Shaping a nanobody against a YlbF family regulator

A tyrosine, set in a helix among aliphatic side chains and glutamine, is the most distinctive residue of this site on a YlbF family regulator from Clostridiaceae. The binder was a 123-residue nanobody, numbered here sequentially rather than by an antibody scheme. All structures were modelled, so every effect on binding is a prediction, not a measurement.

Target sequence: MNIYDKFNELAAELKIHPDVVAFREAALKIQADETKSKMLEDFRKIQIAAYTESMDTGKVTDETTEKMQNFASVIQTNPDINEYLQAEVRFSILFEDMMKIINDAVGVDVIGAGK

Starting nanobody: QVQLQESGGGLVQPGGSLRLSCAASGDISTIYGYGWYRQAPGHQRELVAVKPGIGFTGYTESVKGRFTISRDNARKMVYLQMNSLKPEDTAVYYCNAETPLGLPVPDSPYNYWGQGTQVTVSS

Computed backbone of the complex, before any changes:
Amino acid sequence: MNIYDKFNELAAELKIHPDVVAFREAALKIQADETKSKMLEDFRKIQIAAYTESMDTGKVTDETTEKMQNFASVIQTNPDINEYLQAEVRFSILFEDMMKIINDAVGVDVIGAGK
Amino acid sequence: QVQLQESGGGLVQPGGSLRLSCAASGDISTIYGYGWYRQAPGHQRELVAVKPGIGFTGYTESVKGRFTISRDNARKMVYLQMNSLKPEDTAVYYCNAETPLGLPVPDSPYNYWGQGTQVTVSS
Repeated sequence: MNIYDKFNELAAELKIHPDVVAFREAALKIQADETKSKMLEDFRKIQIAAYTESMDTGKVTDETTEKMQNFASVIQTNPDINEYLQAEVRFSILFEDMMKIINDAVGVDVIGAGK
Repeated sequence: QVQLQESGGGLVQPGGSLRLSCAASGDISTIYGYGWYRQAPGHQRELVAVKPGIGFTGYTESVKGRFTISRDNARKMVYLQMNSLKPEDTAVYYCNAETPLGLPVPDSPYNYWGQGTQVTVSS
């Protein structure tokens, strides 16, 4: 059995994994609703701005902080967006654990990346 | 509610190493990512490192190449490996847990803080 057969077996298991299914179903609900999709997109843009400020200067501006908090309070009351965000958290844990297993097996960092 | 408890601080000589640990407990299913911040006396708290759930790990420029953030989700632990320590790294180090609604703004009411652990770099 070649290594690509193993990749396809892993993909098949991920496809039916409860955390992946929940994330995919929650994402489809958001995608089907143009208003919710736009709300989440706008929130992500503010998060990216905050991340960029934090990495560039070590601090997020008061303007961006206020925008995030205001938008977060609106999003917090949306059940479908909250379901999506919770599913994203569970998926992110699964994904990070999978990547750790793979990276440990490879045992070599890419030379010149990220340091 | 989420509780964060830092440990591993102490006194170390310049050029030395320390490993900070942050134990997370409570309703951690809402935590997307973790970060480390530090505050020296008379200074504002500043970012050291951030590790989101998915995405790139970020470091402030002054620690890049010397510090490494990592997380162990099975043990509910976050670590900061600090190498080549300098006197200017002296501070109280805080663990921060970020939710999807709060990240990456550390003082967001949707995020959580530990109580801090002191790191002193002195000859």

In the starting model, CDR3 made most of the contacts. Its L101 lay among target F43, A72, I75, Q76 and L85, P104 rested on target A50 and the tyrosine, Y51, and the backbone hydrogen-bonded to target Q47. CDR1, CDR2 and nearby framework met the target helix spanning E88 to D97. Every substitution below was made in the nanobody, on the best design so far, and judged against it.

The first variant, S29R/Y32F/P104D/D107E, was predicted to impair binding severely. No reliable pose emerged. Aspartate at 104 may have been a poor partner for the nonpolar surface of target A50 and Y51, but the substitutions could not be separated.

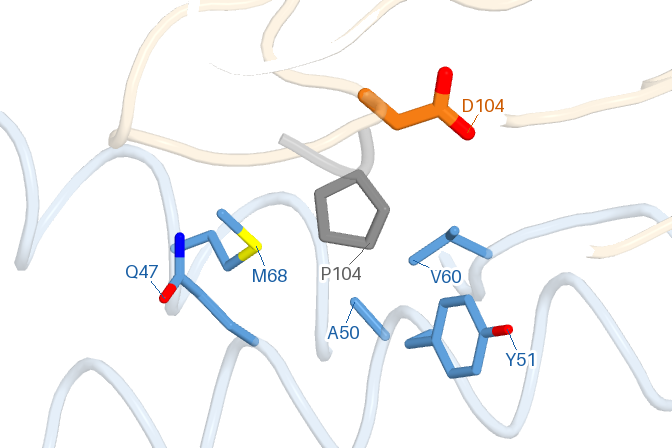
P104D laid onto the earlier pose near target A50 and Y51, with the old side chain gray, the new one orange and target residues blue. Dashes in these pictures mark polar contacts in a single prediction; a bond that most other predictions lack is treated as absent in the text.

P100S/P104L/S108F/P109N was computed to be highly unfavorable, and its placement was uncertain. It removed three CDR3 prolines that had touched the target, including P100 against target L85 and V89, perhaps loosening the loop.

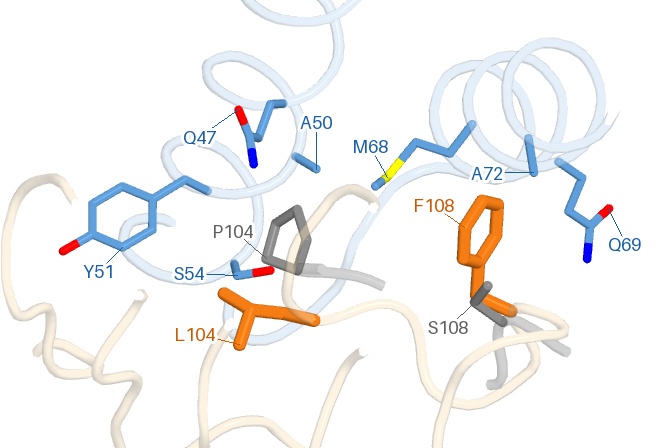
P104L and S108F with target A50, Y51 and Q69.

With S29N/K51G/L101T/P104T, the modelled interface deteriorated sharply, leaving no dependable pose. Threonine is shorter and more polar than leucine, and plausibly could not fill the hydrophobic pocket beside target F43.

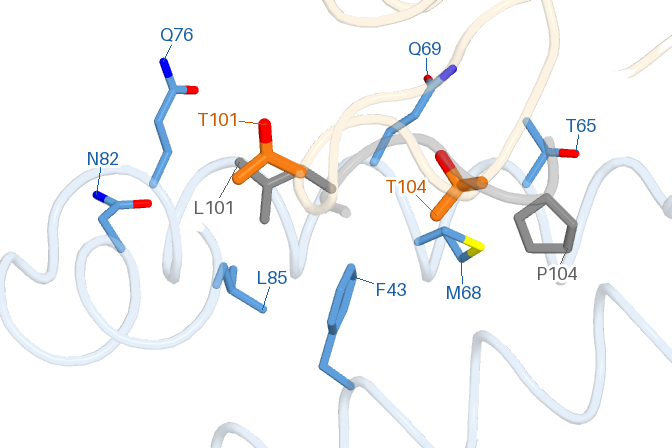
L101T and P104T laid onto the earlier pose near target F43, M68 and L85.

G53I/L103I/Y110E was predicted to be tolerated, with no clear gain. The pose shifted, bringing I53 against target V89 and I93, and I103 against target V60, T65 and M68. Glutamate gave up the hold Y110 had on target A72 and Q76, so gains and losses may have cancelled. The starting design was kept.

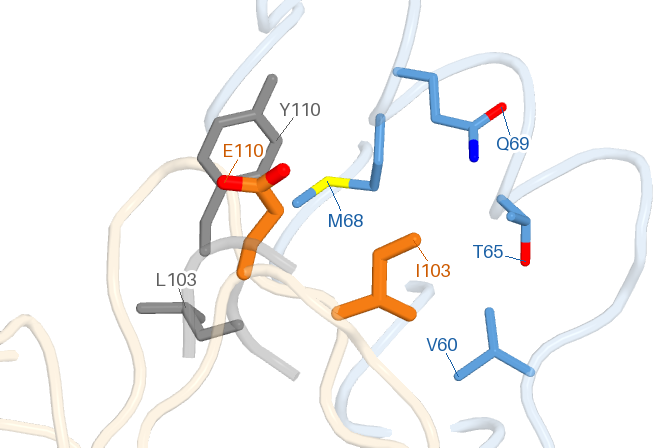
L103I and Y110E near target V60, T65 and M68, with the old binder laid onto the new pose.

The modelled interaction became much weaker with L101I/G102R/L103D/Y110E, which could not be docked convincingly. Three new charges and a reshaped side chain at 101 probably suited this largely hydrophobic surface badly.

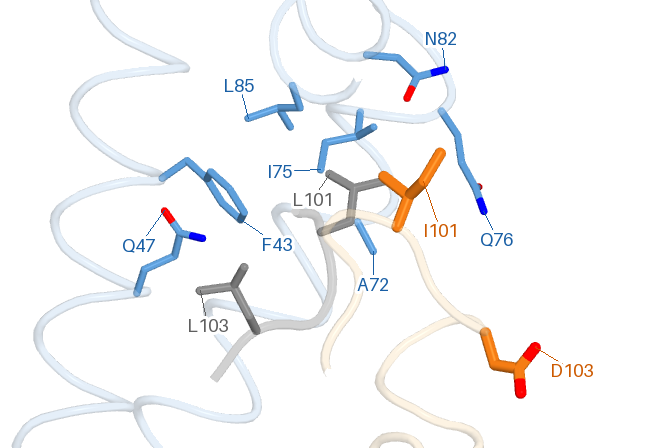
L101I and L103D with target F43, Q47 and I75.

L103I alone was predicted to improve binding. Leucine had offered a backbone hydrogen bond to target Q47, whereas isoleucine packed against target A50 and M68, and G102 now supplied a backbone bond to that glutamine. Framework L47 also reached target M55. Branching near the backbone apparently seated the loop better, and this became the best design so far.

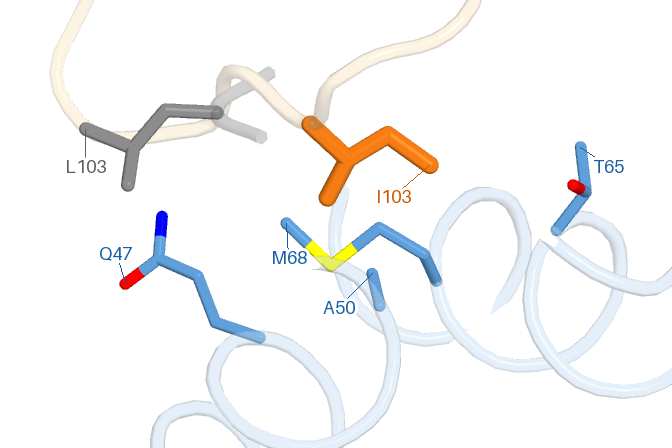
L103I with target Q47, A50 and M68.

S29T/Y32W/F56E left the modelled interaction essentially unchanged and was not kept. Tryptophan retained the packing of Y32 on target V89 but not E88, T29 only grazed the surface, and position 56 had no persistent contact before or after.

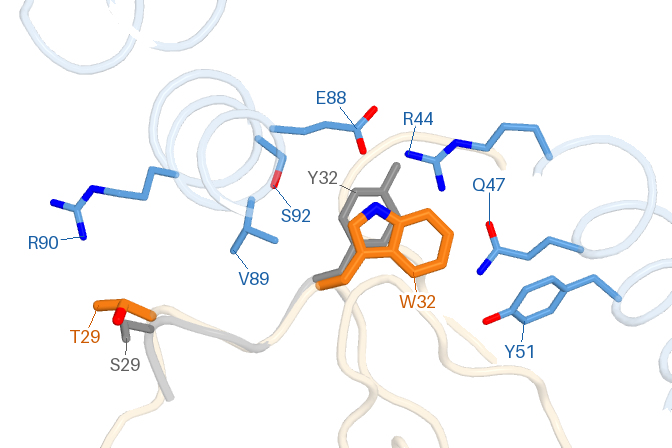
Y32W and S29T with target E88, V89 and R90.

Y32N was computed to be neutral and was also set aside. Asparagine still touched target V89 while releasing E88, suggesting that an aromatic ring was dispensable here.

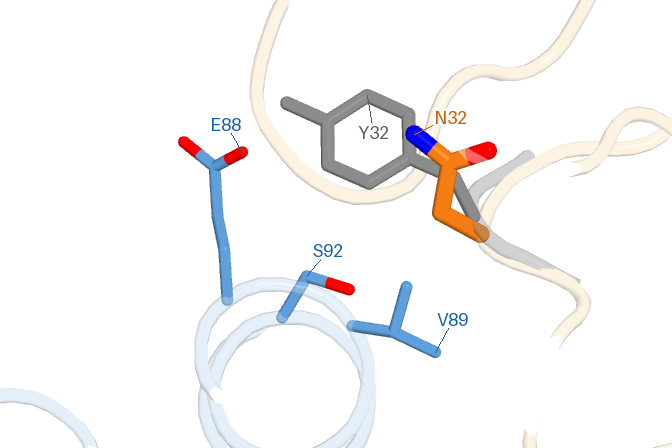
Y32N with target E88, V89 and S92.

With Y32N/P52I/G55F, the modelled interface improved greatly. Two CDR2 positions that had lacked stable contacts now engaged, I52 against target Y51 and F55 against target R44. Nanobody L47, I54 and F56 gained packing on target Y51, F95 and I48, respectively. Since Y32N alone had been neutral, the added hydrophobic surface in CDR2 was the likelier cause. All three substitutions were carried forward.

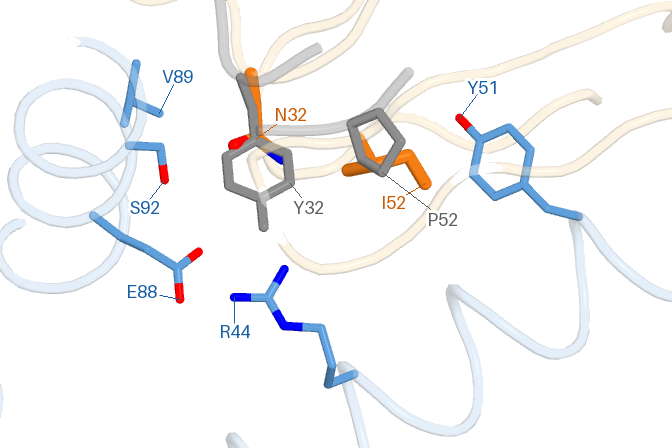
Y32N and P52I with target Y51, E88 and V89.

S29A/G53S/F55L/Y59R was predicted to be damaging. Leucine only brushed target R44, where phenylalanine had packed, and the other new side chains made glancing contacts. The framework also lost the packing of L47 on target Y51 and M55, and the hydrogen bond from T60 to the target M55 backbone.

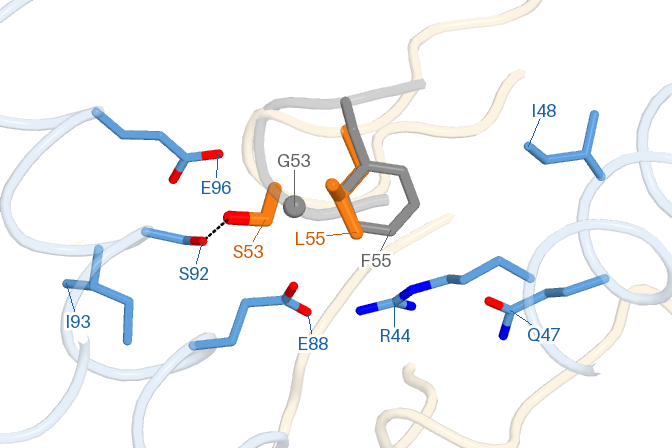
F55L and G53S with target R44, S92 and E96.

I103W made little difference to the modelled interaction. The indole kept target M68 and reached Q69, but left Q47 and A50. Extra bulk seemed merely to trade contacts, and isoleucine stayed.

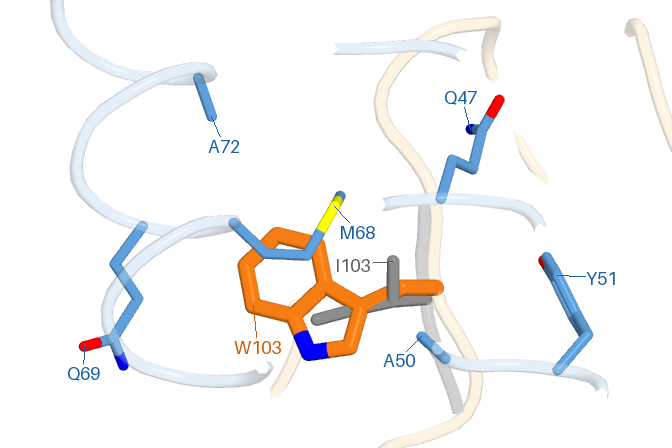
I103W with target A50, M68 and Q69.

S29L/N32R/I54A/E98F was predicted to be advantageous. L29 now packed on target R90, while R32 formed a salt bridge with target E88 and a hydrogen bond to S92. A54 kept target F95 and made a backbone hydrogen bond to E96, and F98 replaced a hydrogen bond to target Y51 with packing. Together these apparently outweighed the loss of the salt bridge from nanobody K51 to target E96 and of the F55 contact with target R44. This became the best design so far.

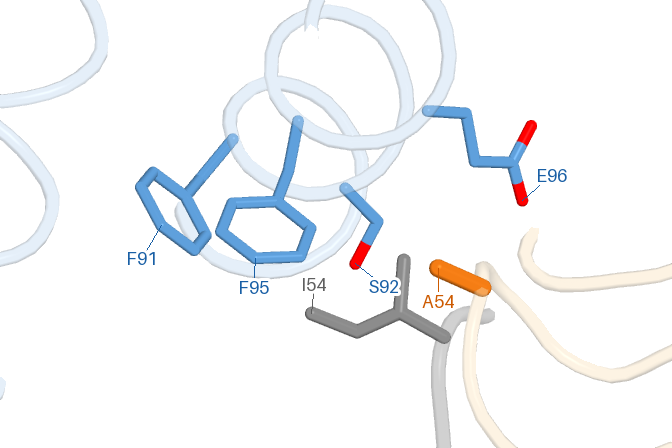
I54A with target F91, S92, F95 and E96.

The modelled interaction weakened with I31L/R32I/I52V/P104V. Isoleucine at 32 still packed but could make neither polar bond of arginine. V104 left the proline's place by target A50, Y51, S54 and V60 for F43, M68 and A72, and F98 lost target Y51. Contacts at 31 and 52 hardly changed.

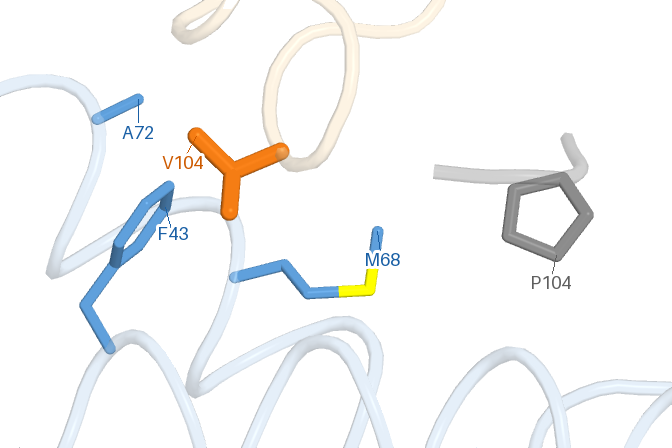
P104V near target F43, M68 and A72, with the old binder laid onto the new pose.

F98W on its own was computed to be strongly unfavorable. Tryptophan scarcely reached target Y51, and nanobody L47 and V50 lost their packing on it too. The larger ring probably disrupted the whole cluster around the tyrosine.

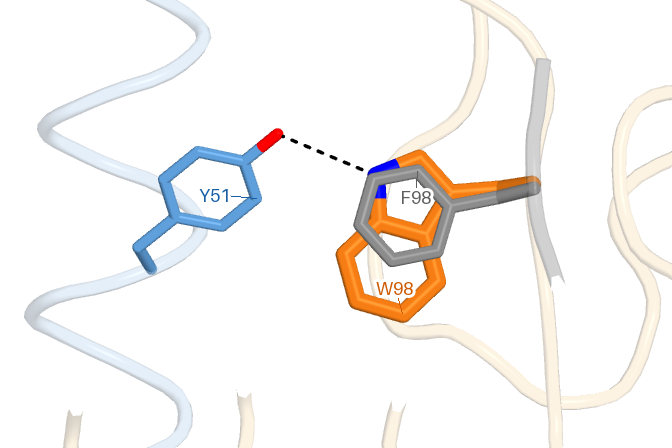
F98W with target Y51.

F55Y/G58K/L101K/P104A was predicted to impair binding heavily. Of the pocket that had held L101, lysine kept only target I75, as might be expected of a charge in nonpolar surroundings. A104 retained just target Y51, and Y55 lost the packing F55 had by then made on target F95. New contacts from K58 to target T52 and M55 did not compensate.

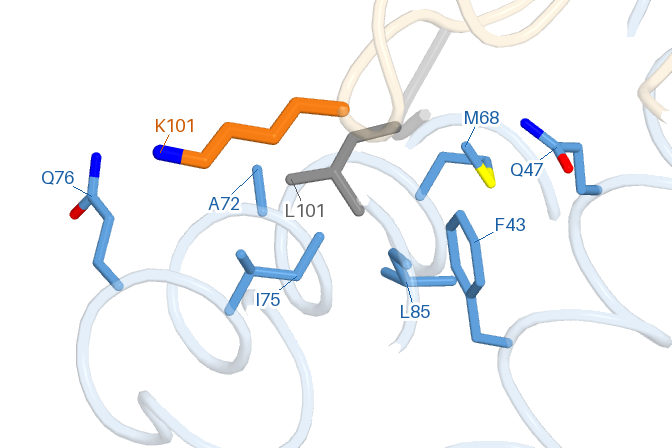
L101K with target F43, M68, A72 and I75.

The modelled interface also deteriorated badly with L101Y/G102D/P104Q. Tyrosine hydrogen-bonded to target N82 but abandoned F43, M68 and A72, perhaps being too large for the pocket. D102 lost the glycine's backbone bond to target Q47, and Q104 no longer touched target S54 or V60.

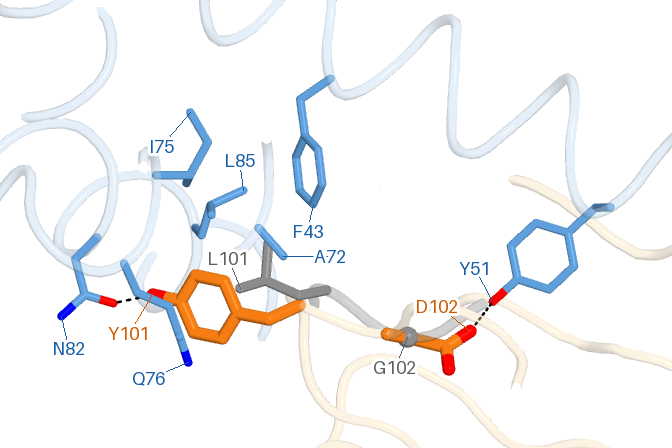
L101Y and G102D with target F43, I75 and N82.

L29N/F56G/G102D/P104G was predicted to be very damaging and gave no trustworthy pose. It removed side chains that had covered target R90, I48, M55 and Y51, and moving the glycine from 102 to 104 may have upset the turn of CDR3.

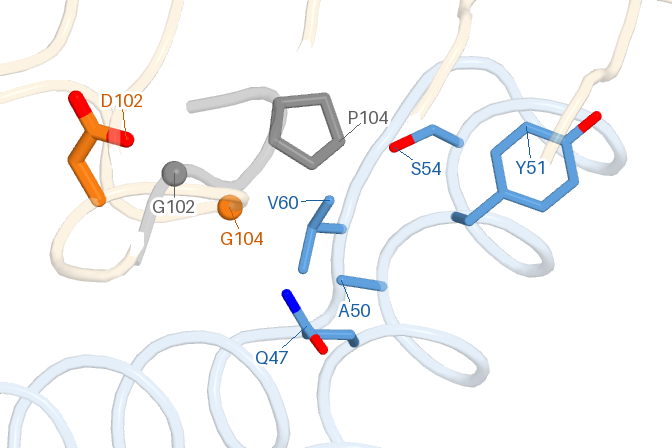
P104G and G102D with target Q47, A50 and Y51.

I31V/R32Y/G102Q made the modelled interaction far weaker. Y32 gained hydrogen bonds to target R44, Q47 and E88 but forfeited the salt bridge. The backbone bonds from positions 100 and 102 to target Q47 both vanished, and L101 left target F43. Because tyrosine at 32 had been compatible with earlier designs, losing the glycine was the more suspect change.

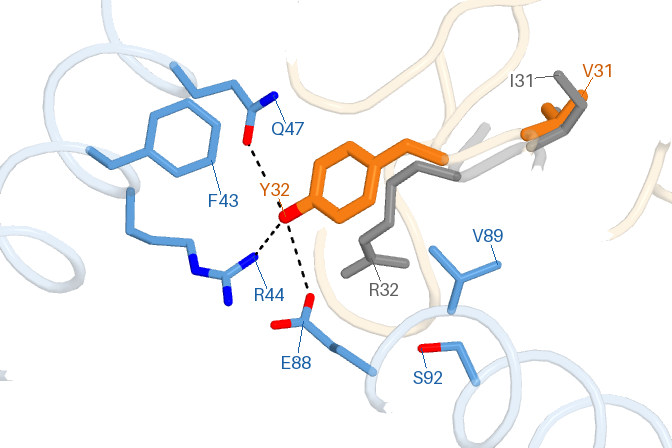
R32Y and I31V with target R44, Q47 and E88.

G53L/F98I/I103L was computed to be markedly unfavorable. L53 gained packing on target S92, I93 and E96, and I98 still touched target Y51. However, L103 lost target A50, R32 lost its hydrogen bond to target S92, and L47 left target Y51. Reversing the earlier L103I gain likely contributed, though the contacts did not fully explain so large a drop.

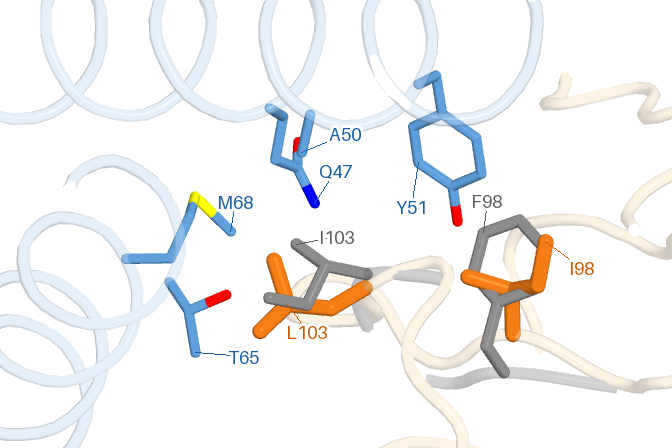
I103L and F98I with target A50, Y51 and M68.

The best design overall was the one completed by S29L/N32R/I54A/E98F. Relative to the start it carried S29L/Y32R/P52I/I54A/G55F/E98F/L103I, and it was predicted to bind far better, through a confidently modelled interface.

Final nanobody: QVQLQESGGGLVQPGGSLRLSCAASGDILTIRGYGWYRQAPGHQRELVAVKIGAFFTGYTESVKGRFTISRDNARKMVYLQMNSLKPEDTAVYYCNAFTPLGIPVPDSPYNYWGQGTQVTVSS

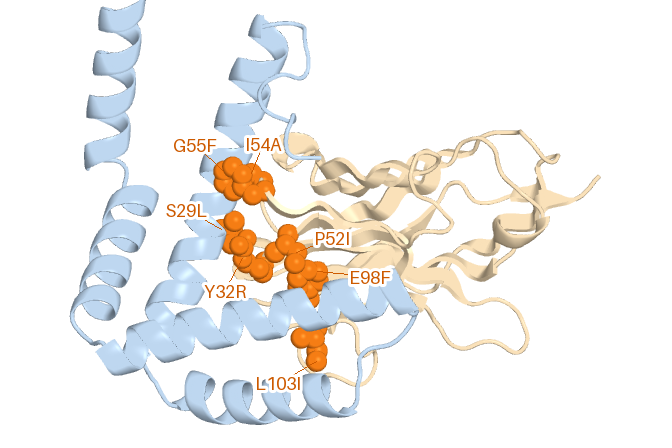
The final complex, with the target pale blue, the nanobody pale orange and side chains that differ from the start as orange spheres.

The predictions favor enclosing target Y51 in closely fitted nonpolar side chains, here nanobody L47, V50, I52, F98 and P104, with phenylalanine rather than tryptophan at 98. In CDR3 they favor leucine at 101 for the pocket of target F43, M68, A72 and I75, isoleucine at 103 against target A50 and M68, and P100 and G102 presenting backbone to target Q47. Around this core, they favor nanobody F55 and F56 against target F95, I48 and M55, and R32 opposite target E88, although these were only introduced or tested in combination. They argue against charged or polar side chains at 101 and against replacing G102 or P104, since every such variant fared worse, albeit always with other substitutions present.